Reshaping a nanobody against the flagellar protein FlgN

A helical surface that mixes greasy and charged side chains poses a chemical problem: a binder must cover the nonpolar atoms without stranding charges away from water. The site studied here, on the flagellar protein FlgN from Desulfofundulus, has acidic, basic and hydrophobic residues close together. The binder is a nanobody, a single antibody domain with three binding loops, CDR1 to CDR3.

Target sequence: MQELIEELVSMLKEELAALEKMAAAAEKQNAALRKNSGDSLNEVTKELEFLARQMEELKAARTRVQECAGRACGLSPGAPLAELVVALPPVPGRQEAMNLVADLRGKARELAEQVRLNNLLAQNALRFCERLLRAVAPAPAKTYLPDGAMNKGGNGPSFVDKSV

Starting nanobody: QVKLQESGGGLVQPGGSLRLSCASSVPIRKLVDVGWYRQAPGKQRELVAGIFKDGIINYADSVKGRFTISRDDAKNTVFLQMNSLTTEDTAVYYCNADLLRPHRIYDYWGQGTQVTVSS

Structure prediction before any mutation:
Amino acid sequence: MQELIEELVSMLKEELAALEKMAAAAEKQNAALRKNSGDSLNEVTKELEFLARQMEELKAARTRVQECAGRACGLSPGAPLAELVVALPPVPGRQEAMNLVADLRGKARELAEQVRLNNLLAQNALRFCERLLRAVAPAPAKTYLPDGAMNKGGNGPSFVDKSV
Amino acid sequence: QVKLQESGGGLVQPGGSLRLSCASSVPIRKLVDVGWYRQAPGKQRELVAGIFKDGIINYADSVKGRFTISRDDAKNTVFLQMNSLTTEDTAVYYCNADLLRPHRIYDYWGQGTQVTVSS
């Protein structure tokens, strides 16, 4: 049991560190969006994708240790992490695990809010570009062809999506 | 890496007994837990019993009082004594072990042994 709790604490610390890296990258993403810097946006988006994959691997590994500890505590399969840390025996590491779970939840909420803001900025920029493209795009010619060959088959109508 | 070999399965009448063995290629004191799972045809694999390095034991509710898990560190073997068997206990029984490493836990499975309880 003590060995499992020590490893759980170690893994939770690694998850928290990865969340901190993701938060830092999300701040860089915000800055790239505010500066309209496409190269910086590309770089930080790739960094976030890499960190997200790392986070999924960390969570999968921690989930396996969590399930093992849960069995030792008599918990049902799939018991939440918050339930597990409360069910731990009163041994060294229990309080630290409880604190880490709280910190992870807080940091995850902060990151989710930052990502939502970044997505809003990106969507507003995309909508502005779409309006600008409609304003400068040539209208589809009503006479796509000389009079004798009018419109037999999609001659180059505007393909801005008209299904609205 | 860790190899697990089950033995002791077979055909038995209702009310009878069987003893399953799981031999490990590594000292079982190095494994964080060793357990038995079973899978009946068309059903999901379920935990039957587990024994932890520190002596903690758990049982599925369906086998409590009938089944006993034990370990012999000198033989690198974990046993499942199954008493008062019913047709509901018919399944393939698998040995499973967990090995804890820094930042990883690895699970290993035996190939399984058939237990059939029928009249």
């Amino acid at each position: 049991m003590q060995e499992l709790i020590e490893e759980l604490v170690s893994m939770l610390k690694e998850e928290l560190a990865a969340l901190e890296k993701m938060a830092a990258a999300a701040e860089k993403q915000n800055a790239a969006l505010r500066k309209n810097s496409g190269d910086s946006l590309n770089e930080v988006t790739k960094e976030l994708e890499f960190l997200a994959r790392q986070m999924e691997e960390l969570k999968a590994a921690r989930t396996r240790v969590q399930e093992c500890a849960g069995r030792a505590c008599g918990l049902s399969p799939g018991a939440p992490l918050a339930e597990l840390v409360v069910a731990l025996p009163p041994v060294p590491g229990r309080q630290e695990a409880m604190n880490l779970v709280a910190d992870l939840r807080g940091k995850a909420r902060e990151l989710a809010e930052q990502v939502r803001l970044n997505n809003l900025l990106a969507q507003n920029a995309l909508r502005f570009c779409e309006r600008l493209l409609r304003a400068v795009a040539p209208a589809p010619a009503k006479t796509y062809l000389p009079d004798g060959a009018m419109n037999k088959g999609g001659n180059g109508p505007s393909f801005v999506d008209k299904s609205v | 890496q860790v190899k697990l070999q089950e033995s002791g399965g077979g055909l038995v009448q209702p009310g009878g007994s069987l003893r399953l063995s799981c031999a490990s290629s590594v000292p079982i004191r190095k494994l964080v837990d060793v357990g038995w799972y079973r899978q009946a045809p068309g059903k999901q694999r379920e935990l039957v019993a587990g024994i932890f390095k520190d002596g903690i034991i758990n049982y599925a509710d369906s086998v409590k009082g009938r089944f006993t898990i034990s370990r012999d560190d000198a033989k690198n073997t974990v046993f499942l004594q199954m008493n008062s068997l019913t047709t509901e206990d018919t399944a393939v029984y698998y040995c499973n072990a967990d090995l804890l490493r820094p930042h990883r836990i690895y699970d290993y499975w035996g190939q399984g042994t058939q237990v059939t309880v029928s009249s």

Residues are numbered sequentially along each chain, not by an antibody scheme. All structures are computed, and each change in binding reflects a model's assessment of the interface, not a measurement. Every substitution is in the nanobody, and each mutant is built from and compared with the current lead, initially the starting design.

1. I105→N in CDR3 gives a far poorer predicted binder. The isoleucine lies against target R64, V65 and C68, and with asparagine the model finds no reliable placement for the nanobody. A polar amide is probably a bad match for this largely nonpolar patch, where it would shed water with little in return.

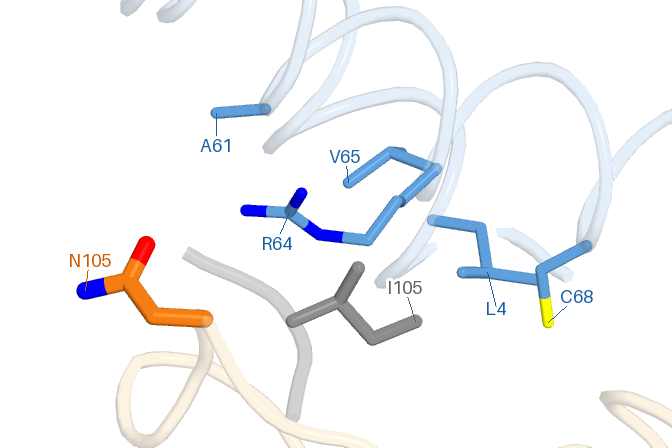
I105→N laid onto the earlier design's pose near target R64, V65 and C68, with the old side chain gray, the new one orange and target residues blue. In every panel, a dashed line is a polar contact in that particular model; a bond that most other predictions lack is treated as absent in the text.

2. H103→P, also in CDR3, is expected to hurt badly. The histidine hydrogen bonds to target E14 and, through its backbone, to target E7. The mutant has no dependable binding mode. Proline lacks a backbone NH and restricts the chain's angles, either of which could disrupt the approach to E7.

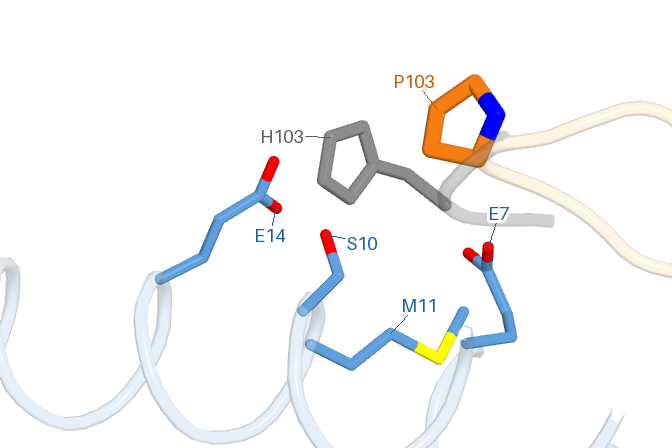
H103→P beside target E7, S10, M11 and E14.

3. I56→M/H103→Y makes a much poorer predicted binder. I56 in CDR2 touches target M1 and A72, while H103 bonds to target E7 and E14. The docking becomes uncertain, so no new contacts can be read. Tyrosine's bulk or methionine's different shape could be responsible, and the pair cannot tell us which.

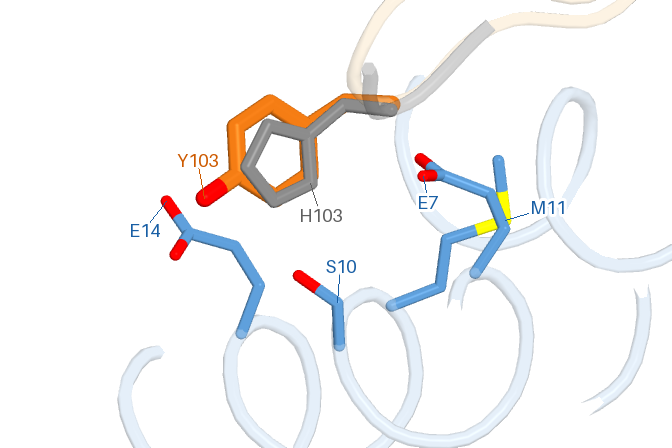
H103→Y with target E7, S10, M11 and E14.

4. With L100→N in CDR3, predicted binding falls sharply. Leucine rests against target E3, L4 and E7, whereas the asparagine mutant cannot be placed with confidence. Even between two glutamates a nonpolar residue seems useful, probably because it covers the target's leucine and the carbon stems of the acids.

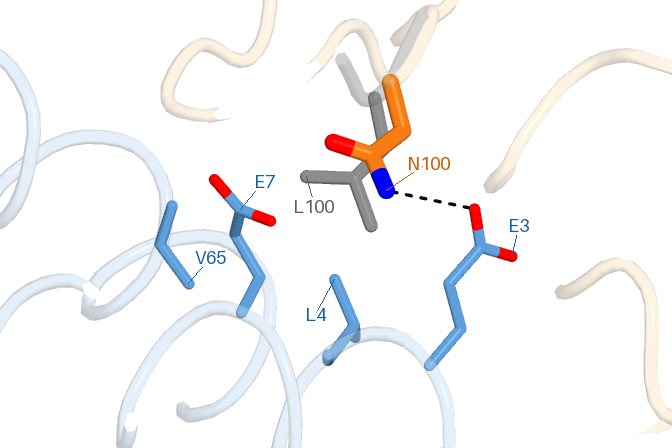
L100→N among target E3, L4, E7 and V65.

5. F52→K/P102→N is expected to do serious harm. The CDR2 phenylalanine spans target L4, C68, R71 and A72, and the CDR3 proline only grazes target E7. No trustworthy complex emerges. Lysine replaces a broad ring with a positive charge near R71, but removing proline may also alter the loop, so neither can be singled out. The starting design remains the current lead.

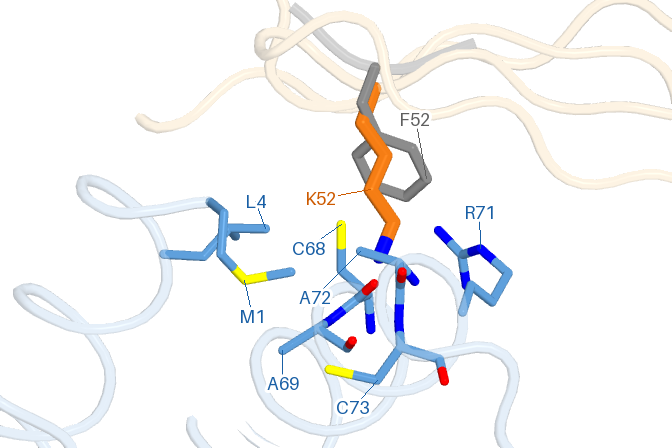
F52→K laid onto the earlier design's pose, near target L4, C68, R71 and A72.

6. H103→G yields a better predicted binder and becomes the current lead. The hydrogen bond to target E14 disappears with the side chain, while the backbone bond to target E7 survives. Lost contacts alone do not explain a gain. Glycine may let the loop settle more comfortably, which would fit the results with rigid proline and, less directly, bulky tyrosine.

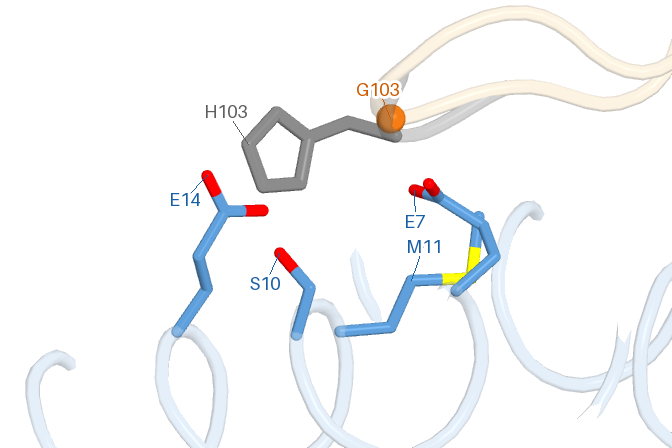
H103→G near target E7, S10, M11 and E14.

7. D33→E in CDR1 is expected to help, and it joins G103 in the current lead. Aspartate already forms a salt bridge with target R71. Glutamate keeps that bridge and also lies against the arginine, so its extra methylene appears to add close contact while preserving the charge pairing.

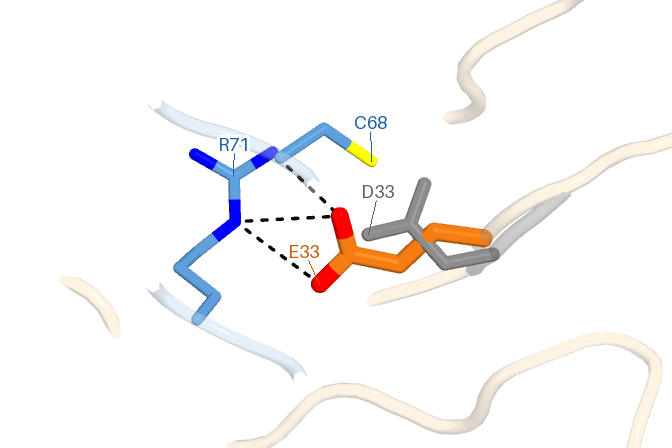
D33→E beside target C68 and R71.

8. G103→H, which restores the original residue, produces a poorer predicted binder. Both versions keep the backbone hydrogen bond to target E7, but the histidine does not regain its bond to target E14. This supports the idea that the position contributes through its main chain, and glycine stays.

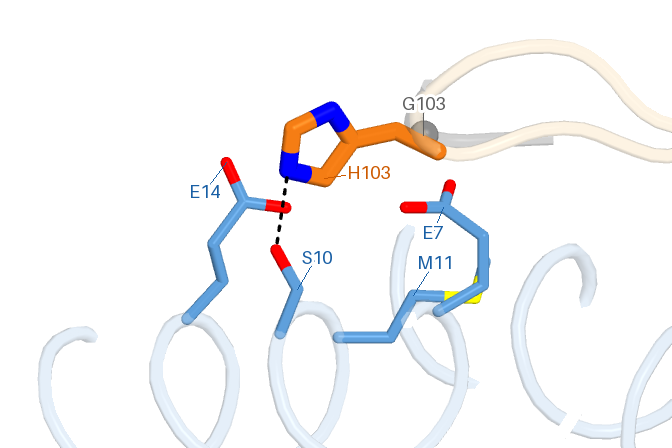
G103→H alongside target E7, S10, M11 and E14.

9. D98→L/P102→T in CDR3 is expected to hurt severely. D98 supplies another salt bridge to target R71, and P102 just brushes target E7. The model cannot settle on a binding mode for the mutant. The missing charge, a looser loop or both could be the cause.

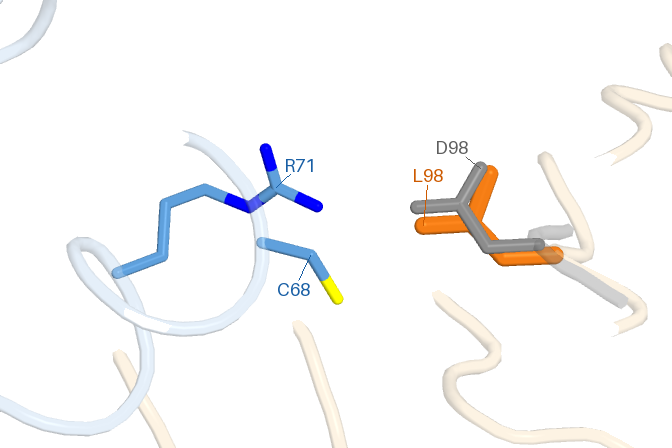
D98→L with target C68 and R71.

10. D98→L alone leaves predicted binding about the same and is not kept. Leucine trades the salt bridge with target R71 for contact with target C68, perhaps affordably because the nanobody still carries E33. The previous loss therefore points to P102→T, alone or in combination. Proline may matter for loop shape despite its scant contact.

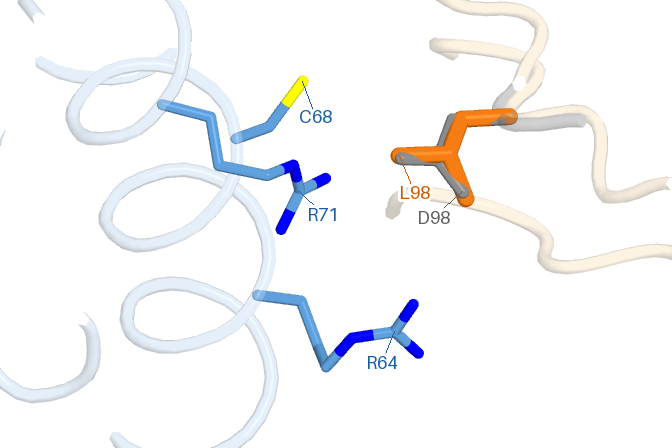
D98→L near target R64, C68 and R71.

11. R104→V/I105→L in CDR3 gives a better predicted binder, and both substitutions enter the current lead. R104 places a positive charge near target R64, whereas valine is neutral and lightly touches target E7 and M11. Leucine retains the isoleucine's contacts with target R64, V65 and C68, including a backbone hydrogen bond to R64. Relief of repulsion is a plausible reason, though a better leucine fit may contribute, since neither change is tested alone.

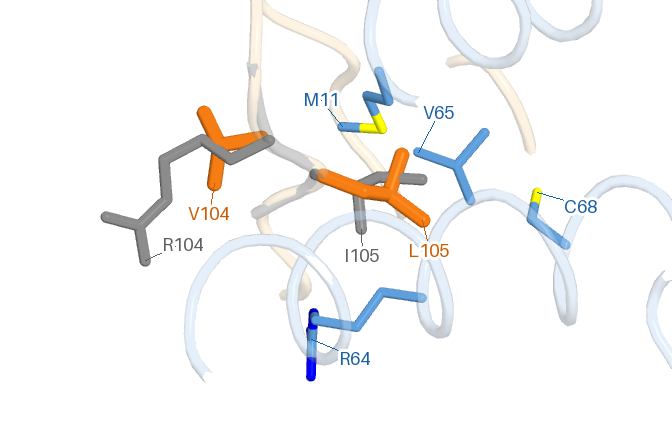
R104→V/I105→L with target M11, R64, V65 and C68.

12. K30→R/V34→M in CDR1 makes no appreciable difference to predicted binding. Neither position touches the target consistently, before or after. Elsewhere, the nanobody's F52 regains a contact with target L4, while its D107 loses the salt bridge it makes to target R64 in the current lead. These shifts may offset each other, and the pair is set aside.

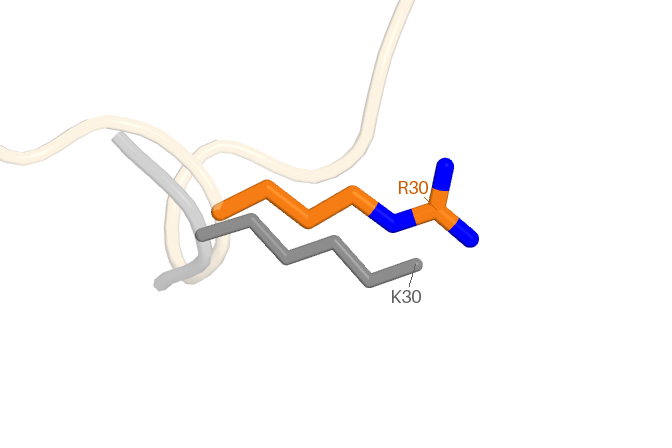
K30→R, with no target residue close enough to draw.

13. D54→E in CDR2 is predicted to bind about as well as the current lead. Aspartate hydrogen bonds to the backbone of target M1, which the longer glutamate only skims. That bond, at the chain's presumably mobile end, seems to contribute little. D54 is retained.

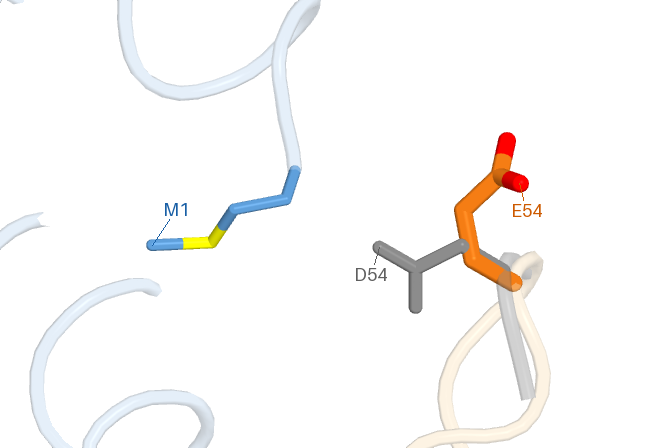
D54→E next to target M1.

14. For I57→T/Y106→L, predicted binding is essentially unchanged. Position 57 in CDR2 stays clear of the target. In CDR3, leucine makes a glancing contact with target R64 that tyrosine lacks, and the nanobody's D107 now leans against the same arginine. These additions bring no evident benefit, and neither substitution is kept.

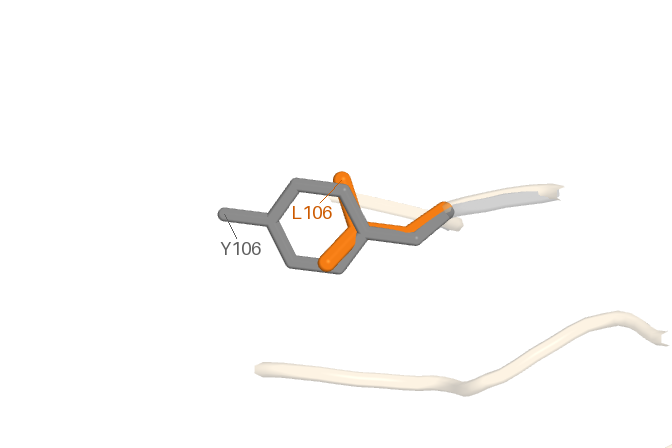
Y106→L, with no target residue near enough to be shown.

15. I57→T by itself is also neutral in the prediction. Neither side chain has a lasting target contact, which probably explains why added polarity is tolerated here. The result suggests that the preceding pair hides no large opposing effects. The current lead keeps I57.

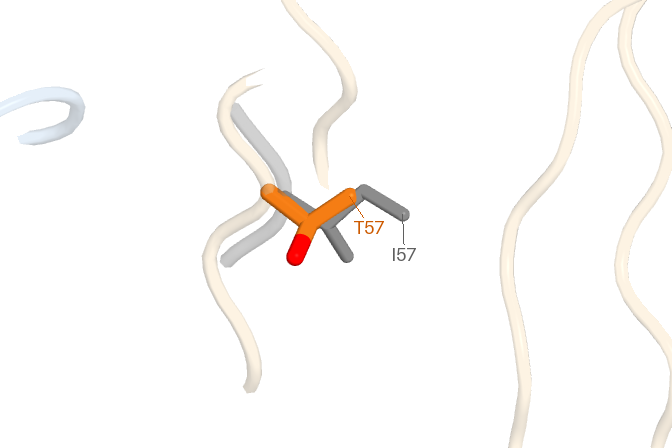
I57→T, with no target residue within drawing range.

16. K53→S/D107→Y is expected neither to help nor to hurt. Serine in CDR2 gives up the salt bridge to target E3, and tyrosine in CDR3 replaces the bridge to target R64 with contact against that side chain. Exposed ion pairs often add little because water competes for them, though the ring could also be compensating for a loss. The pair is not adopted.

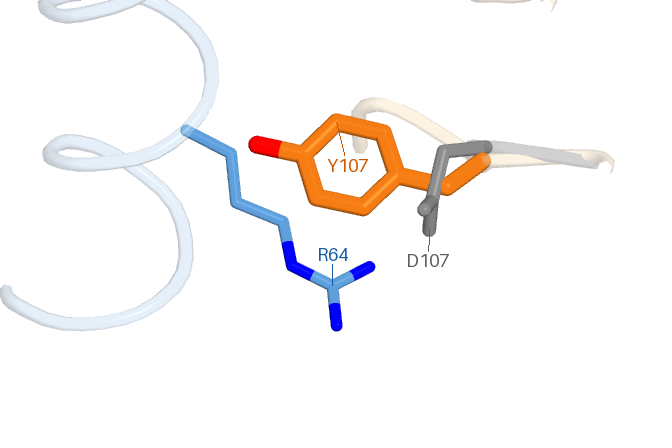
D107→Y beside target R64.

17. D98→E leaves the predicted binding where it is. Both acids form a salt bridge with target R71, and unlike at position 33, the added length brings no new contact. With leucine also tolerated, position 98 appears permissive, and aspartate stays.

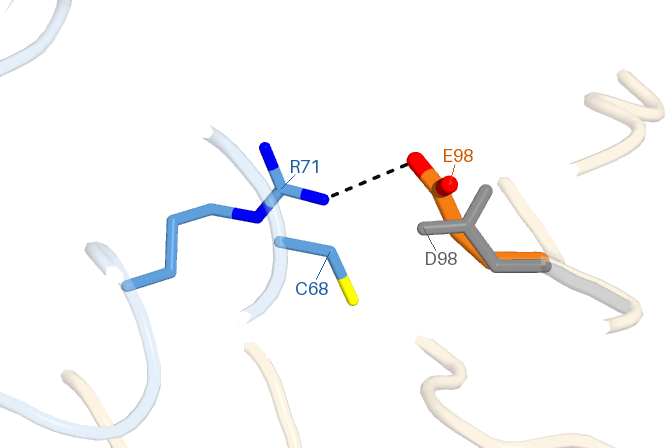
D98→E near target C68 and R71.

18. L31→F in CDR1 gives a comparable predicted binder and is not carried forward. Neither residue engages the target steadily, so the ring's extra surface apparently goes unused. The neighboring nanobody residue V32 loses touch with target L4 without a clear cost.

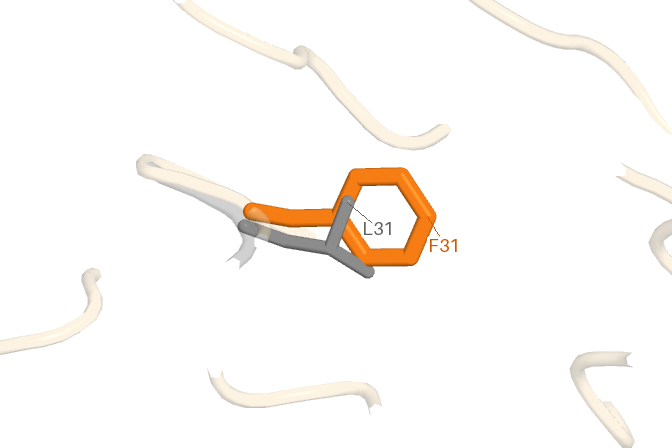
L31→F, with no target residue close enough to appear.

The best design overall is the mutant from step 11, carrying D33→E/H103→G/R104→V/I105→L. It is a far better predicted binder than the starting nanobody, and its interface is modelled with confidence.

Final nanobody: QVKLQESGGGLVQPGGSLRLSCASSVPIRKLVEVGWYRQAPGKQRELVAGIFKDGIINYADSVKGRFTISRDDAKNTVFLQMNSLTTEDTAVYYCNADLLRPGVLYDYWGQGTQVTVSS

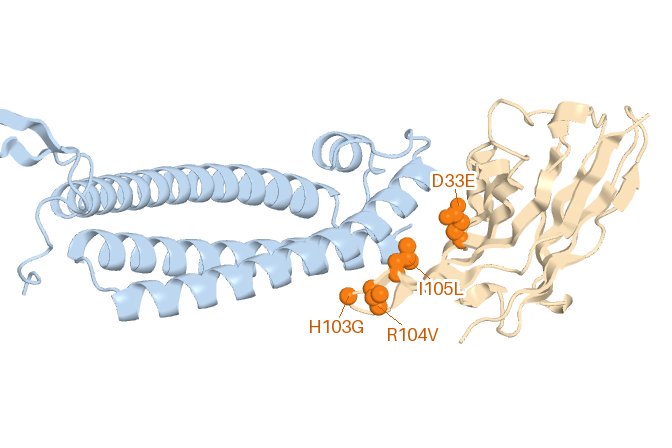
The whole final complex, with the target pale blue, the nanobody pale orange and side chains that differ from the start as orange spheres.

Against this site, the predictions favor a nonpolar center bordered by complementary charges. Nanobody L100 covers target E3, L4 and E7, and leucine or isoleucine at 105 covers target R64, V65 and C68. Asparagine at either position is strongly disfavored. Nanobody F52 lies across target C68, R71 and A72 and looks worth preserving, although it is never changed alone.

Target R71 is best served by glutamate at nanobody position 33, supported by an acid at 98 and a hydrogen bond from nanobody N58 to the arginine's backbone. In CDR3, the predictions favor glycine at 103, where the backbone bonds to target E7, and neutral valine at 104 together with L105. They argue against proline or a large ring at 103 and, more tentatively, against replacing P102 or putting a positive charge near target R64. The polar contacts from nanobody positions 53, 54, 98 and 107 appear negotiable, and the substitutions tried at positions away from the target offer no predicted gain.